The target is a GCN5-related N-acetyltransferase from Prochlorococcus.

Target sequence: MQDGRCNNKQLSRLMIHELNTPSELNEAYGLIRHLHPKLGKADFISRLGLQRNDHGYVLLGLFQDLNPTDQKQLSSLAVLAGYRLASSLSLGTYFYLGDLVTNPTYQGQGLAVQMLRYLEAIARDAGCRQIHLDAGVERFGAHRFYAKQGFNIVFHHFAKELG

Starting binder: MSEAEKEVKKKLKEIKKLIKELKKNGLKYKKMLEVHRLFHEIKDIIQENKLSPELLKEIKEIYDEYKDFVEANQ

This is the structural model for those sequences.
Amino acid sequence: MQDGRCNNKQLSRLMIHELNTPSELNEAYGLIRHLHPKLGKADFISRLGLQRNDHGYVLLGLFQDLNPTDQKQLSSLAVLAGYRLASSLSLGTYFYLGDLVTNPTYQGQGLAVQMLRYLEAIARDAGCRQIHLDAGVERFGAHRFYAKQGFNIVFHHFAKELG
Amino acid sequence: MSEAEKEVKKKLKEIKKLIKELKKNGLKYKKMLEVHRLFHEIKDIIQENKLSPELLKEIKEIYDEYKDFVEANQ
């Protein structure tokens, strides 16, 4: 079921793939700044590399139709998602969604939901029973989105500044 | 012909080959991803180089052919 029909349907209309080329990473940086406004491009590239190499981080893009000659199409990258597989004593292997952001040009089209369904399939294939994420306490739109998608609040995230 | 235009023509040749394979064998995800990435590489080149209007027209024609084919066969 998973390897055929669901993937074919999604791929025949939209392309989801890992971002690798300099242009793809440049588009990703333009989008990731909405989540991390203080992140510079050099730091984005170096930190992404470290996350990929040391933590198995995967950065995926959902792309709309790419018209290579349309100068007004600044980007075909509609949704950016980053994830890793993680483990803990309480959960075993679980899927951690570290980044999810929709390009403002493509908002309101259900594309974030389509990406999330794709990620859920990856998580099931990897044997994960749960998907986890953190959303800043001030991100009320994200809270509503994830609640609508069936996520529950299960932990409080505590941070302490170290001098 | 510029080095950028030579590279684009090389990528268009590969795209044409992939489109023929898809038309013969049906839609295959890995082949479609190769086409998508080749078009993305061409867009990279267009953004950093000036290409002739004739080559831009050729790129658009091949892109439109591919898009129409995929939409008709999904």

All structures and binding outcomes here are computed predictions, not laboratory measurements.

## Round 1: position 40

Q: What follows from serine in place of His40, on the binder's second helix?

A: Predicted affinity is much higher, and this becomes the best design so far. His40 hydrogen-bonds to target Glu27 and rests against Leu66, whereas the small serine lies against target His17 and hydrogen-bonds to it. The whole binder shifts, its Tyr29 leaving target Met15 and Ile16 for Tyr118 and Ala121. The gain may owe more to this new seating than to serine itself.

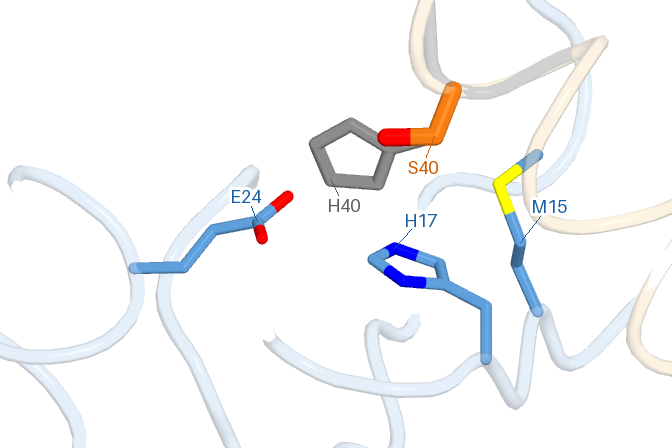
Serine (orange) in place of His40 (gray), with target Met15, His17 and Glu24 (blue) and the old binder laid onto the new pose. These views use one predicted model apiece and draw its polar contacts as dashes; some don't hold up in repeat predictions, and the text doesn't count them.

## Round 2: position 60

Q: How does the binder fare with glutamine in place of Lys60, on its third helix?

A: It comes out behind in the prediction, so Lys60 stays. Lysine only grazes target Asn67 and Thr69, while glutamine hydrogen-bonds to Thr69. However, the pose moves, and binder Tyr29 returns from target Tyr118 and Ala121 to Met15 and Ile16. In this setting, the lost seating probably outweighs the new bond.

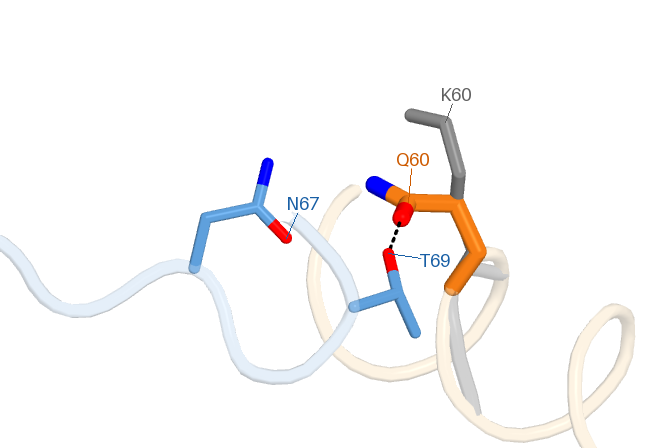
Glutamine in place of Lys60 near target Asn67 and Thr69, with the old binder laid onto the new pose.

## Round 3: position 37

Q: What about threonine in place of Arg37, on the second helix?

A: Predicted affinity is about the same, and the mutation is not kept. Arginine leans on target His17 and forms a salt bridge with Glu24, while threonine hardly reaches the target. Elsewhere, binder Lys43 gains a hydrogen bond to the target's Asn67 backbone and binder Ile46 meets target Pro68, which may offset the loss.

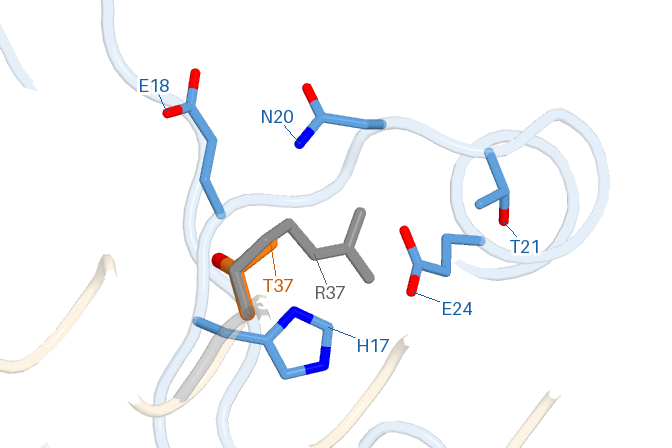
Threonine in place of Arg37, with target His17, Glu18 and Glu24.

## Round 4: position 67

Q: What does phenylalanine in place of Lys67 do on the third helix?

A: It is expected to enhance affinity, and it joins Ser40 in the best design so far. Lysine merely brushes target Arg13, which shares its positive charge. The uncharged ring settles against Arg13 and Met15, whose flat guanidinium group and nonpolar chain are plausible partners for an aromatic face. Binder Asp64 also gains a salt bridge to target Arg13, and binder Lys43 adds hydrogen bonds to the target backbone.

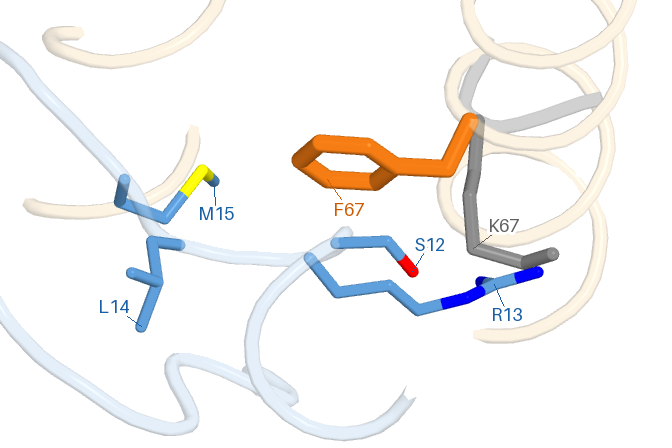
Phenylalanine in place of Lys67, with target Ser12, Arg13, Leu14 and Met15.

## Round 5: positions 39 and 56

Q: Suppose the second helix takes serine in place of Phe39, and the third takes phenylalanine in place of Leu56. What then?

A: Predicted affinity decreases sharply, and both mutations are dropped. Phe39 spans target Met15 and Pro68, but serine retains only Met15. Phe56 keeps leucine's contact with target Thr69 and adds Gln71, while binder Lys43 loses its bond to target Asn67. Removing nonpolar cover from Pro68 could explain the cost, but the two mutations cannot be judged separately.

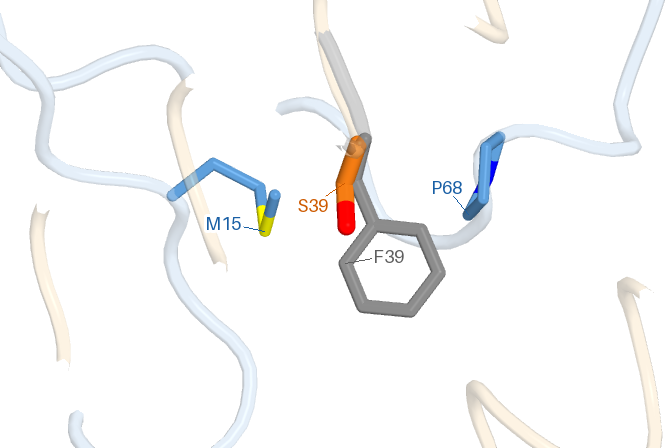
Serine in place of Phe39, with target Met15 and Pro68.

## Round 6: position 63

Q: How does phenylalanine in place of Tyr63, on the third helix, compare?

A: The prediction is about level, and Tyr63 remains. Tyrosine sits against target Pro68; without its hydroxyl, the ring also reaches Met15 and Leu66. Binder Phe67 picks up target Leu14, while binder Glu71 loses a hydrogen bond to target Ser12. These changes may simply cancel.

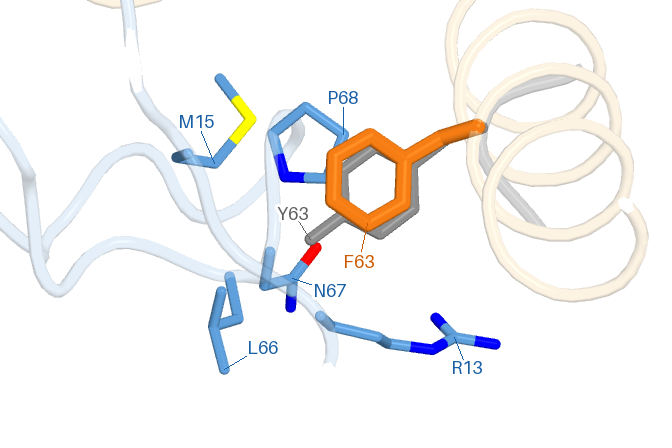
Phenylalanine in place of Tyr63, with target Met15, Leu66 and Pro68.

## Round 7: position 43

Q: What is the effect of leucine in place of Lys43, on the second helix?

A: The result is a poorer predicted binder, so lysine stays. Lys43 lies along target Pro68 and hydrogen-bonds to the backbone of Asn67, Asp70 and Gln73 in the same loop. Leucine touches Leu66 and Pro68, but its side chain cannot donate hydrogen bonds. The loop appears to reward a donor that can reach its carbonyl oxygens.

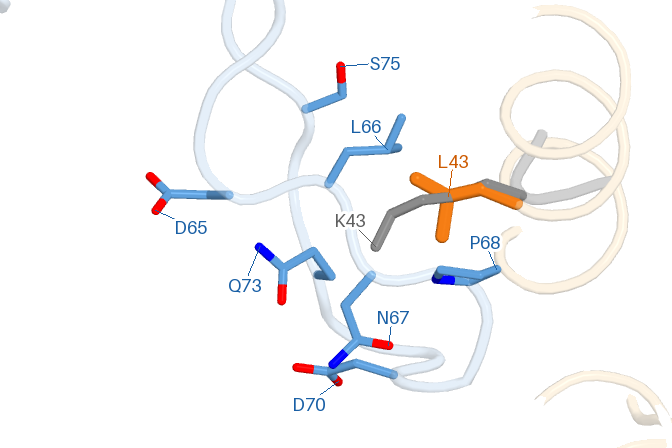
Leucine in place of Lys43, with target Leu66, Asn67, Pro68, Asp70 and Gln73.

## Round 8: position 29

Q: And tryptophan in place of Tyr29, on the second helix?

A: Predicted affinity is much lower, and tyrosine is retained. Tryptophan still meets target Tyr118, Ala121 and Ile122 and now rests on Asp125 too, but its backbone loses the hydrogen bond to Tyr118. Binder Leu33 and His36 also part from that tyrosine, and Leu33 leaves target Leu60. The larger ring seems to hold its neighbours away from the target.

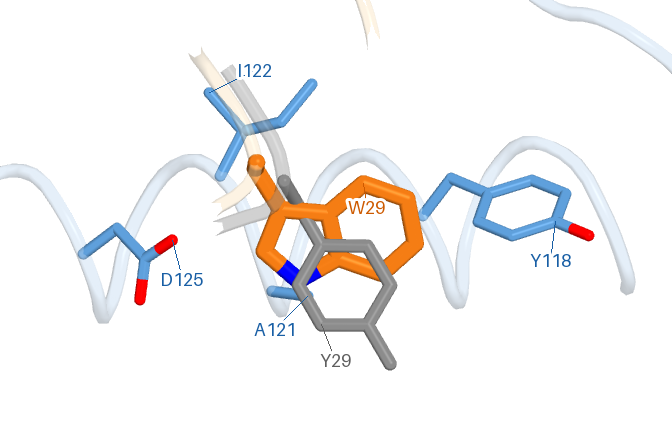
Tryptophan in place of Tyr29, with target Tyr118, Ala121, Ile122 and Asp125.

## Round 9: position 43

Q: What happens with alanine in place of Lys43?

A: This mutation is expected to reduce affinity and is set aside. Alanine keeps contact with target Pro68 but forfeits the backbone bonds to Asn67, Asp70 and Gln73. Since small and large nonpolar replacements both fall behind, the missing hydrogen bonds are a likelier cause than size.

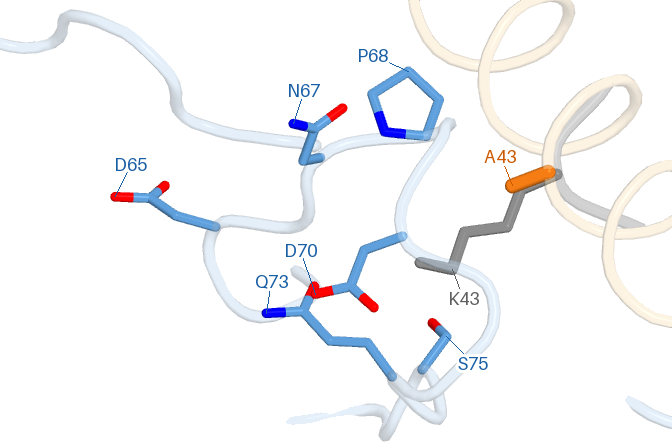
Alanine in place of Lys43, with target Asn67, Pro68, Asp70 and Gln73.

## Round 10: position 68

Q: Where does glycine in place of Asp68, on the third helix, leave the design?

A: Predicted affinity is essentially unchanged, and Asp68 stays. Its salt bridge with target Arg13 disappears, as does the bond from binder Glu71 to target Ser12. Binder Asp64 still pairs with that arginine, which may make Asp68 dispensable.

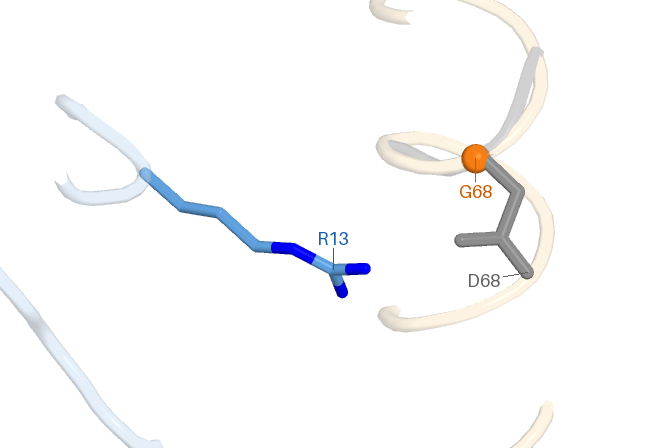
Glycine in place of Asp68, with target Arg13.

## Round 11: position 27

Q: What comes of phenylalanine in place of Leu27, in the loop before the second helix?

A: Predicted affinity decreases, so leucine is kept. Leu27 only skims target Asp125, and phenylalanine finds no lasting partner. Nearby, binder Tyr29 loses its backbone bond to target Tyr118, and binder His36 loses contact with the same residue. The effect is probably indirect, with the bulkier loop disturbing the adjoining helix.

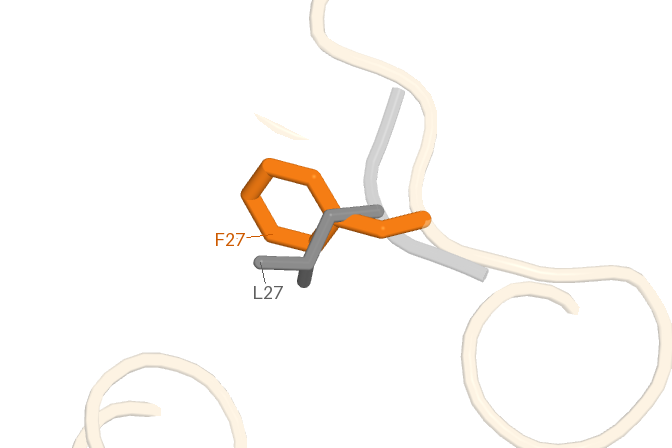
Phenylalanine in place of Leu27, with no target residue near enough to draw.

## Round 12: position 33

Q: How does the prediction respond to glutamine in place of Leu33, on the second helix?

A: The variant comes out far behind in the prediction and is discarded. Leucine nestles among target Ile16, Leu60 and Tyr118, a largely hydrophobic patch. Glutamine lies against His17 instead, presumably because its polar amide is costly to bury there. Binder Tyr29 also loses its backbone bond to target Asp125, and binder His36 slips off target Tyr118.

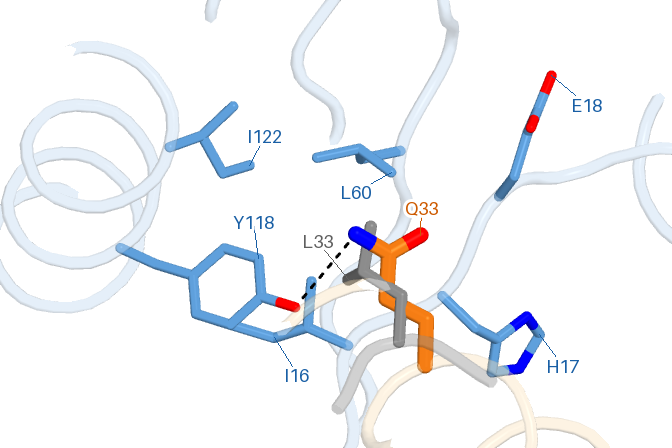
Glutamine in place of Leu33, with target Ile16, His17, Leu60 and Tyr118.

## Round 13: positions 40 and 60

Q: What if histidine in place of Ser40 comes together with glutamine in place of Lys60?

A: Predicted affinity increases, and both enter the best design so far. Histidine preserves serine's interactions with target His17, adds a hydrogen bond to Ser75 and lies against Phe63. Gln60 hydrogen-bonds to target Thr69, which lysine scarcely reaches. Neither mutation can take sole credit.

Both residues trailed their alternatives earlier, in designs where binder Tyr29 sat by target Met15. Phe67 is now present and the pose holds, which may let them add contacts without sacrificing the seating.

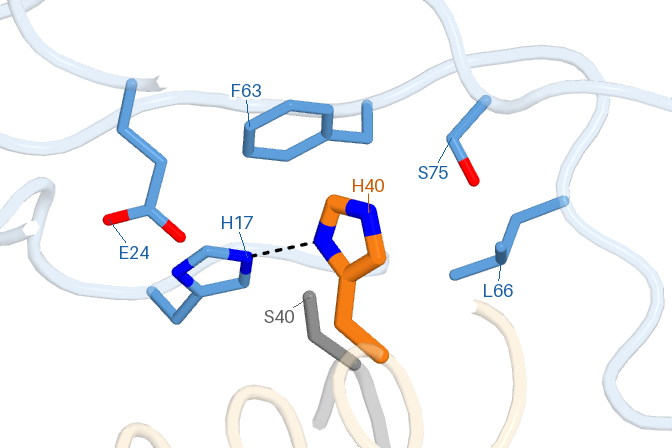
Histidine in place of Ser40, with target His17, Phe63 and Ser75.

## Round 14: position 33

Q: How about methionine in place of Leu33?

A: Predicted affinity is lower, and leucine keeps its place. Methionine maintains contact with target Ile16, His17 and Leu60 but trades Tyr118 for Ile122. Hydrogen bonds from binder Tyr29 to target Tyr118 and from binder Gln47 to target Gln73 also go. Taken with glutamine's result, this suggests that the patch favors leucine's branched shape as well as its hydrophobicity.

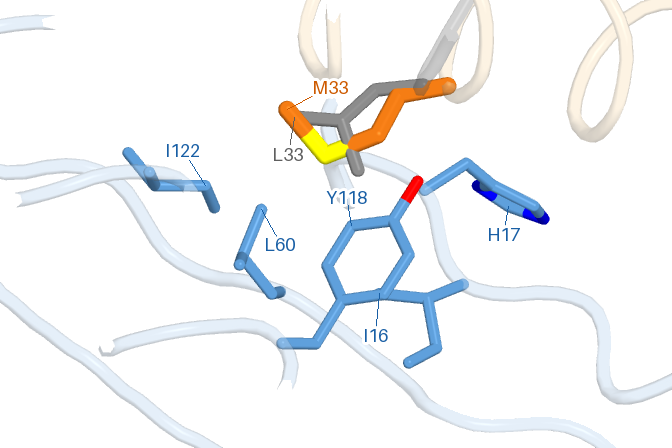
Methionine in place of Leu33, with target Ile16, His17, Leu60, Tyr118 and Ile122.

## Round 15: position 67

Q: With His40 and Gln60 present, what does lysine in place of Phe67 do?

A: It makes a much poorer predicted binder, so Phe67 stays. The ring's contacts with target Arg13 and Met15 vanish, and lysine forms nothing stable in return. The binder shifts, sending its Tyr29 from target Tyr118 and Ala121 back to Met15 and Ile16. This supports the idea that Phe67 holds the pose in which His40 and Gln60 are useful.

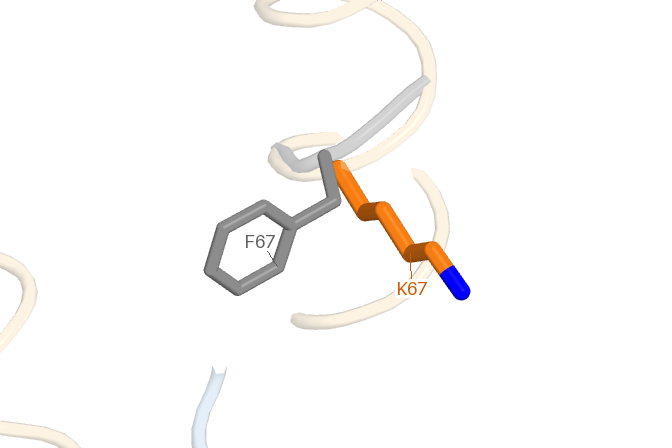
Lysine in place of Phe67, with the old binder laid onto the new pose and no target residue near enough to draw.

## Round 16: positions 27 and 60

Q: What results from phenylalanine in place of Leu27 plus lysine in place of Gln60?

A: The pair is expected to reduce affinity greatly, and neither is adopted. Position 27 loses its faint touch on target Asp125, and position 60 loses its hydrogen bond to target Thr69. Phe27 alone cost less in an earlier design, hinting that Gln60 now matters, but these modest contact changes do not fully explain so large a drop.

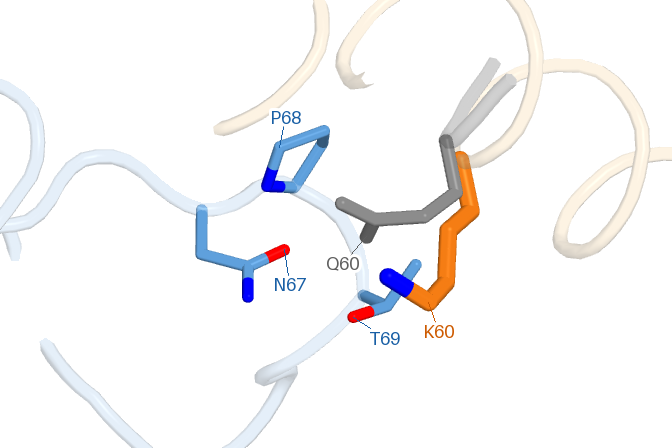
Lysine in place of Gln60, with target Asn67, Pro68 and Thr69.

## Round 17: positions 43 and 46

Q: How do leucine in place of Lys43 and asparagine in place of Ile46 fare together on the second helix?

A: They roughly tie with the best design so far in the prediction and are not carried forward. Leucine again gives up lysine's bonds to the target loop. Asn46 keeps isoleucine's contacts with target Gln71 and adds hydrogen bonds to that residue and to the backbone of Pro68 and Thr69. Binder Gln60 also bonds to target Asn67. Since Leu43 alone fell behind earlier, these new bonds plausibly compensate.

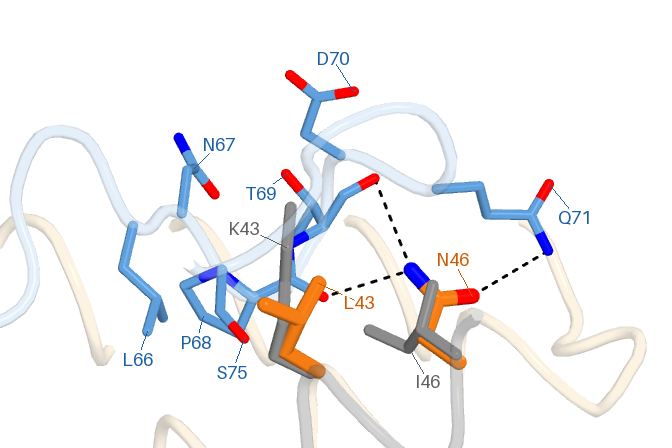
Leucine in place of Lys43 and asparagine in place of Ile46, with target Asn67, Pro68, Thr69, Asp70 and Gln71.

## Round 18: position 63

Q: What does phenylalanine in place of Tyr63 do alongside His40 and Gln60?

A: Predicted affinity holds about steady, and tyrosine stays. As before, phenylalanine adds target Met15 and Leu66 to the contact with Pro68. The hydroxyl appears unnecessary, and the wider contact brings no clear predicted benefit.

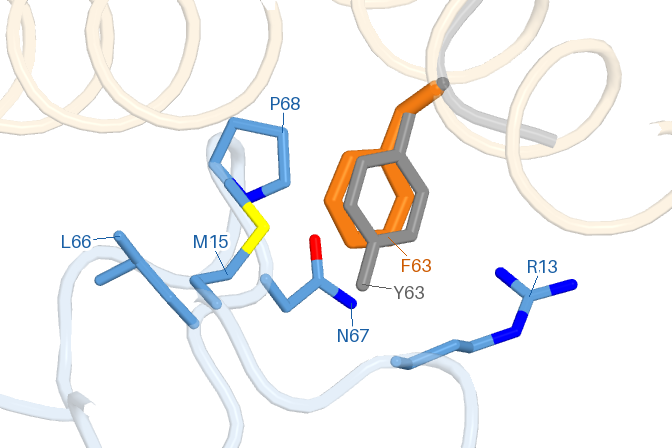
Phenylalanine in place of Tyr63, beside target Met15, Leu66 and Pro68.

## The overall best design

The design from round 13 is the best, with much higher predicted affinity than the start. Because position 40 returns to histidine, it differs only by glutamine in place of Lys60 and phenylalanine in place of Lys67.

Final binder: MSEAEKEVKKKLKEIKKLIKELKKNGLKYKKMLEVHRLFHEIKDIIQENKLSPELLKEIQEIYDEYFDFVEANQ

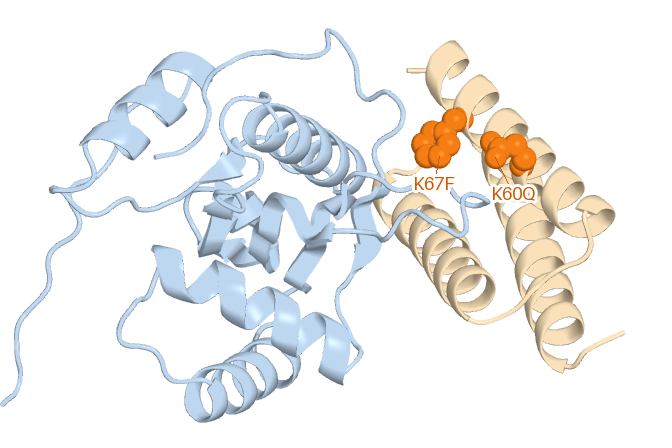
The final complex, with the target pale blue, the binder pale orange and the changed side chains, Gln60 and Phe67, as orange spheres.

## What this target wants from a binder

The predictions favor a second helix seated against target Tyr118. At binder position 29 they prefer tyrosine to the bulkier tryptophan, and at 33 they prefer leucine for the patch formed by target Ile16, Leu60 and Tyr118, with methionine behind and glutamine far behind. On the third helix, they favor an aromatic ring over lysine at 67, facing target Arg13 and Met15. With that ring present, His40 and Gln60 are favored as a pair, offering hydrogen bonds to target His17, Ser75 and Thr69.

Along the target loop from Asn67 to Gln73, the predictions favor hydrogen-bond donors, supplied by binder Lys43 or apparently by Asn46. They argue against a nonpolar residue at 43 without such compensation, phenylalanine at 27, and serine at 39 combined with phenylalanine at 56. Binder positions 37, 63 and 68 tolerate the replacements tried. Throughout, an added contact is best judged by what happens to the rest of the interface, especially around target Tyr118.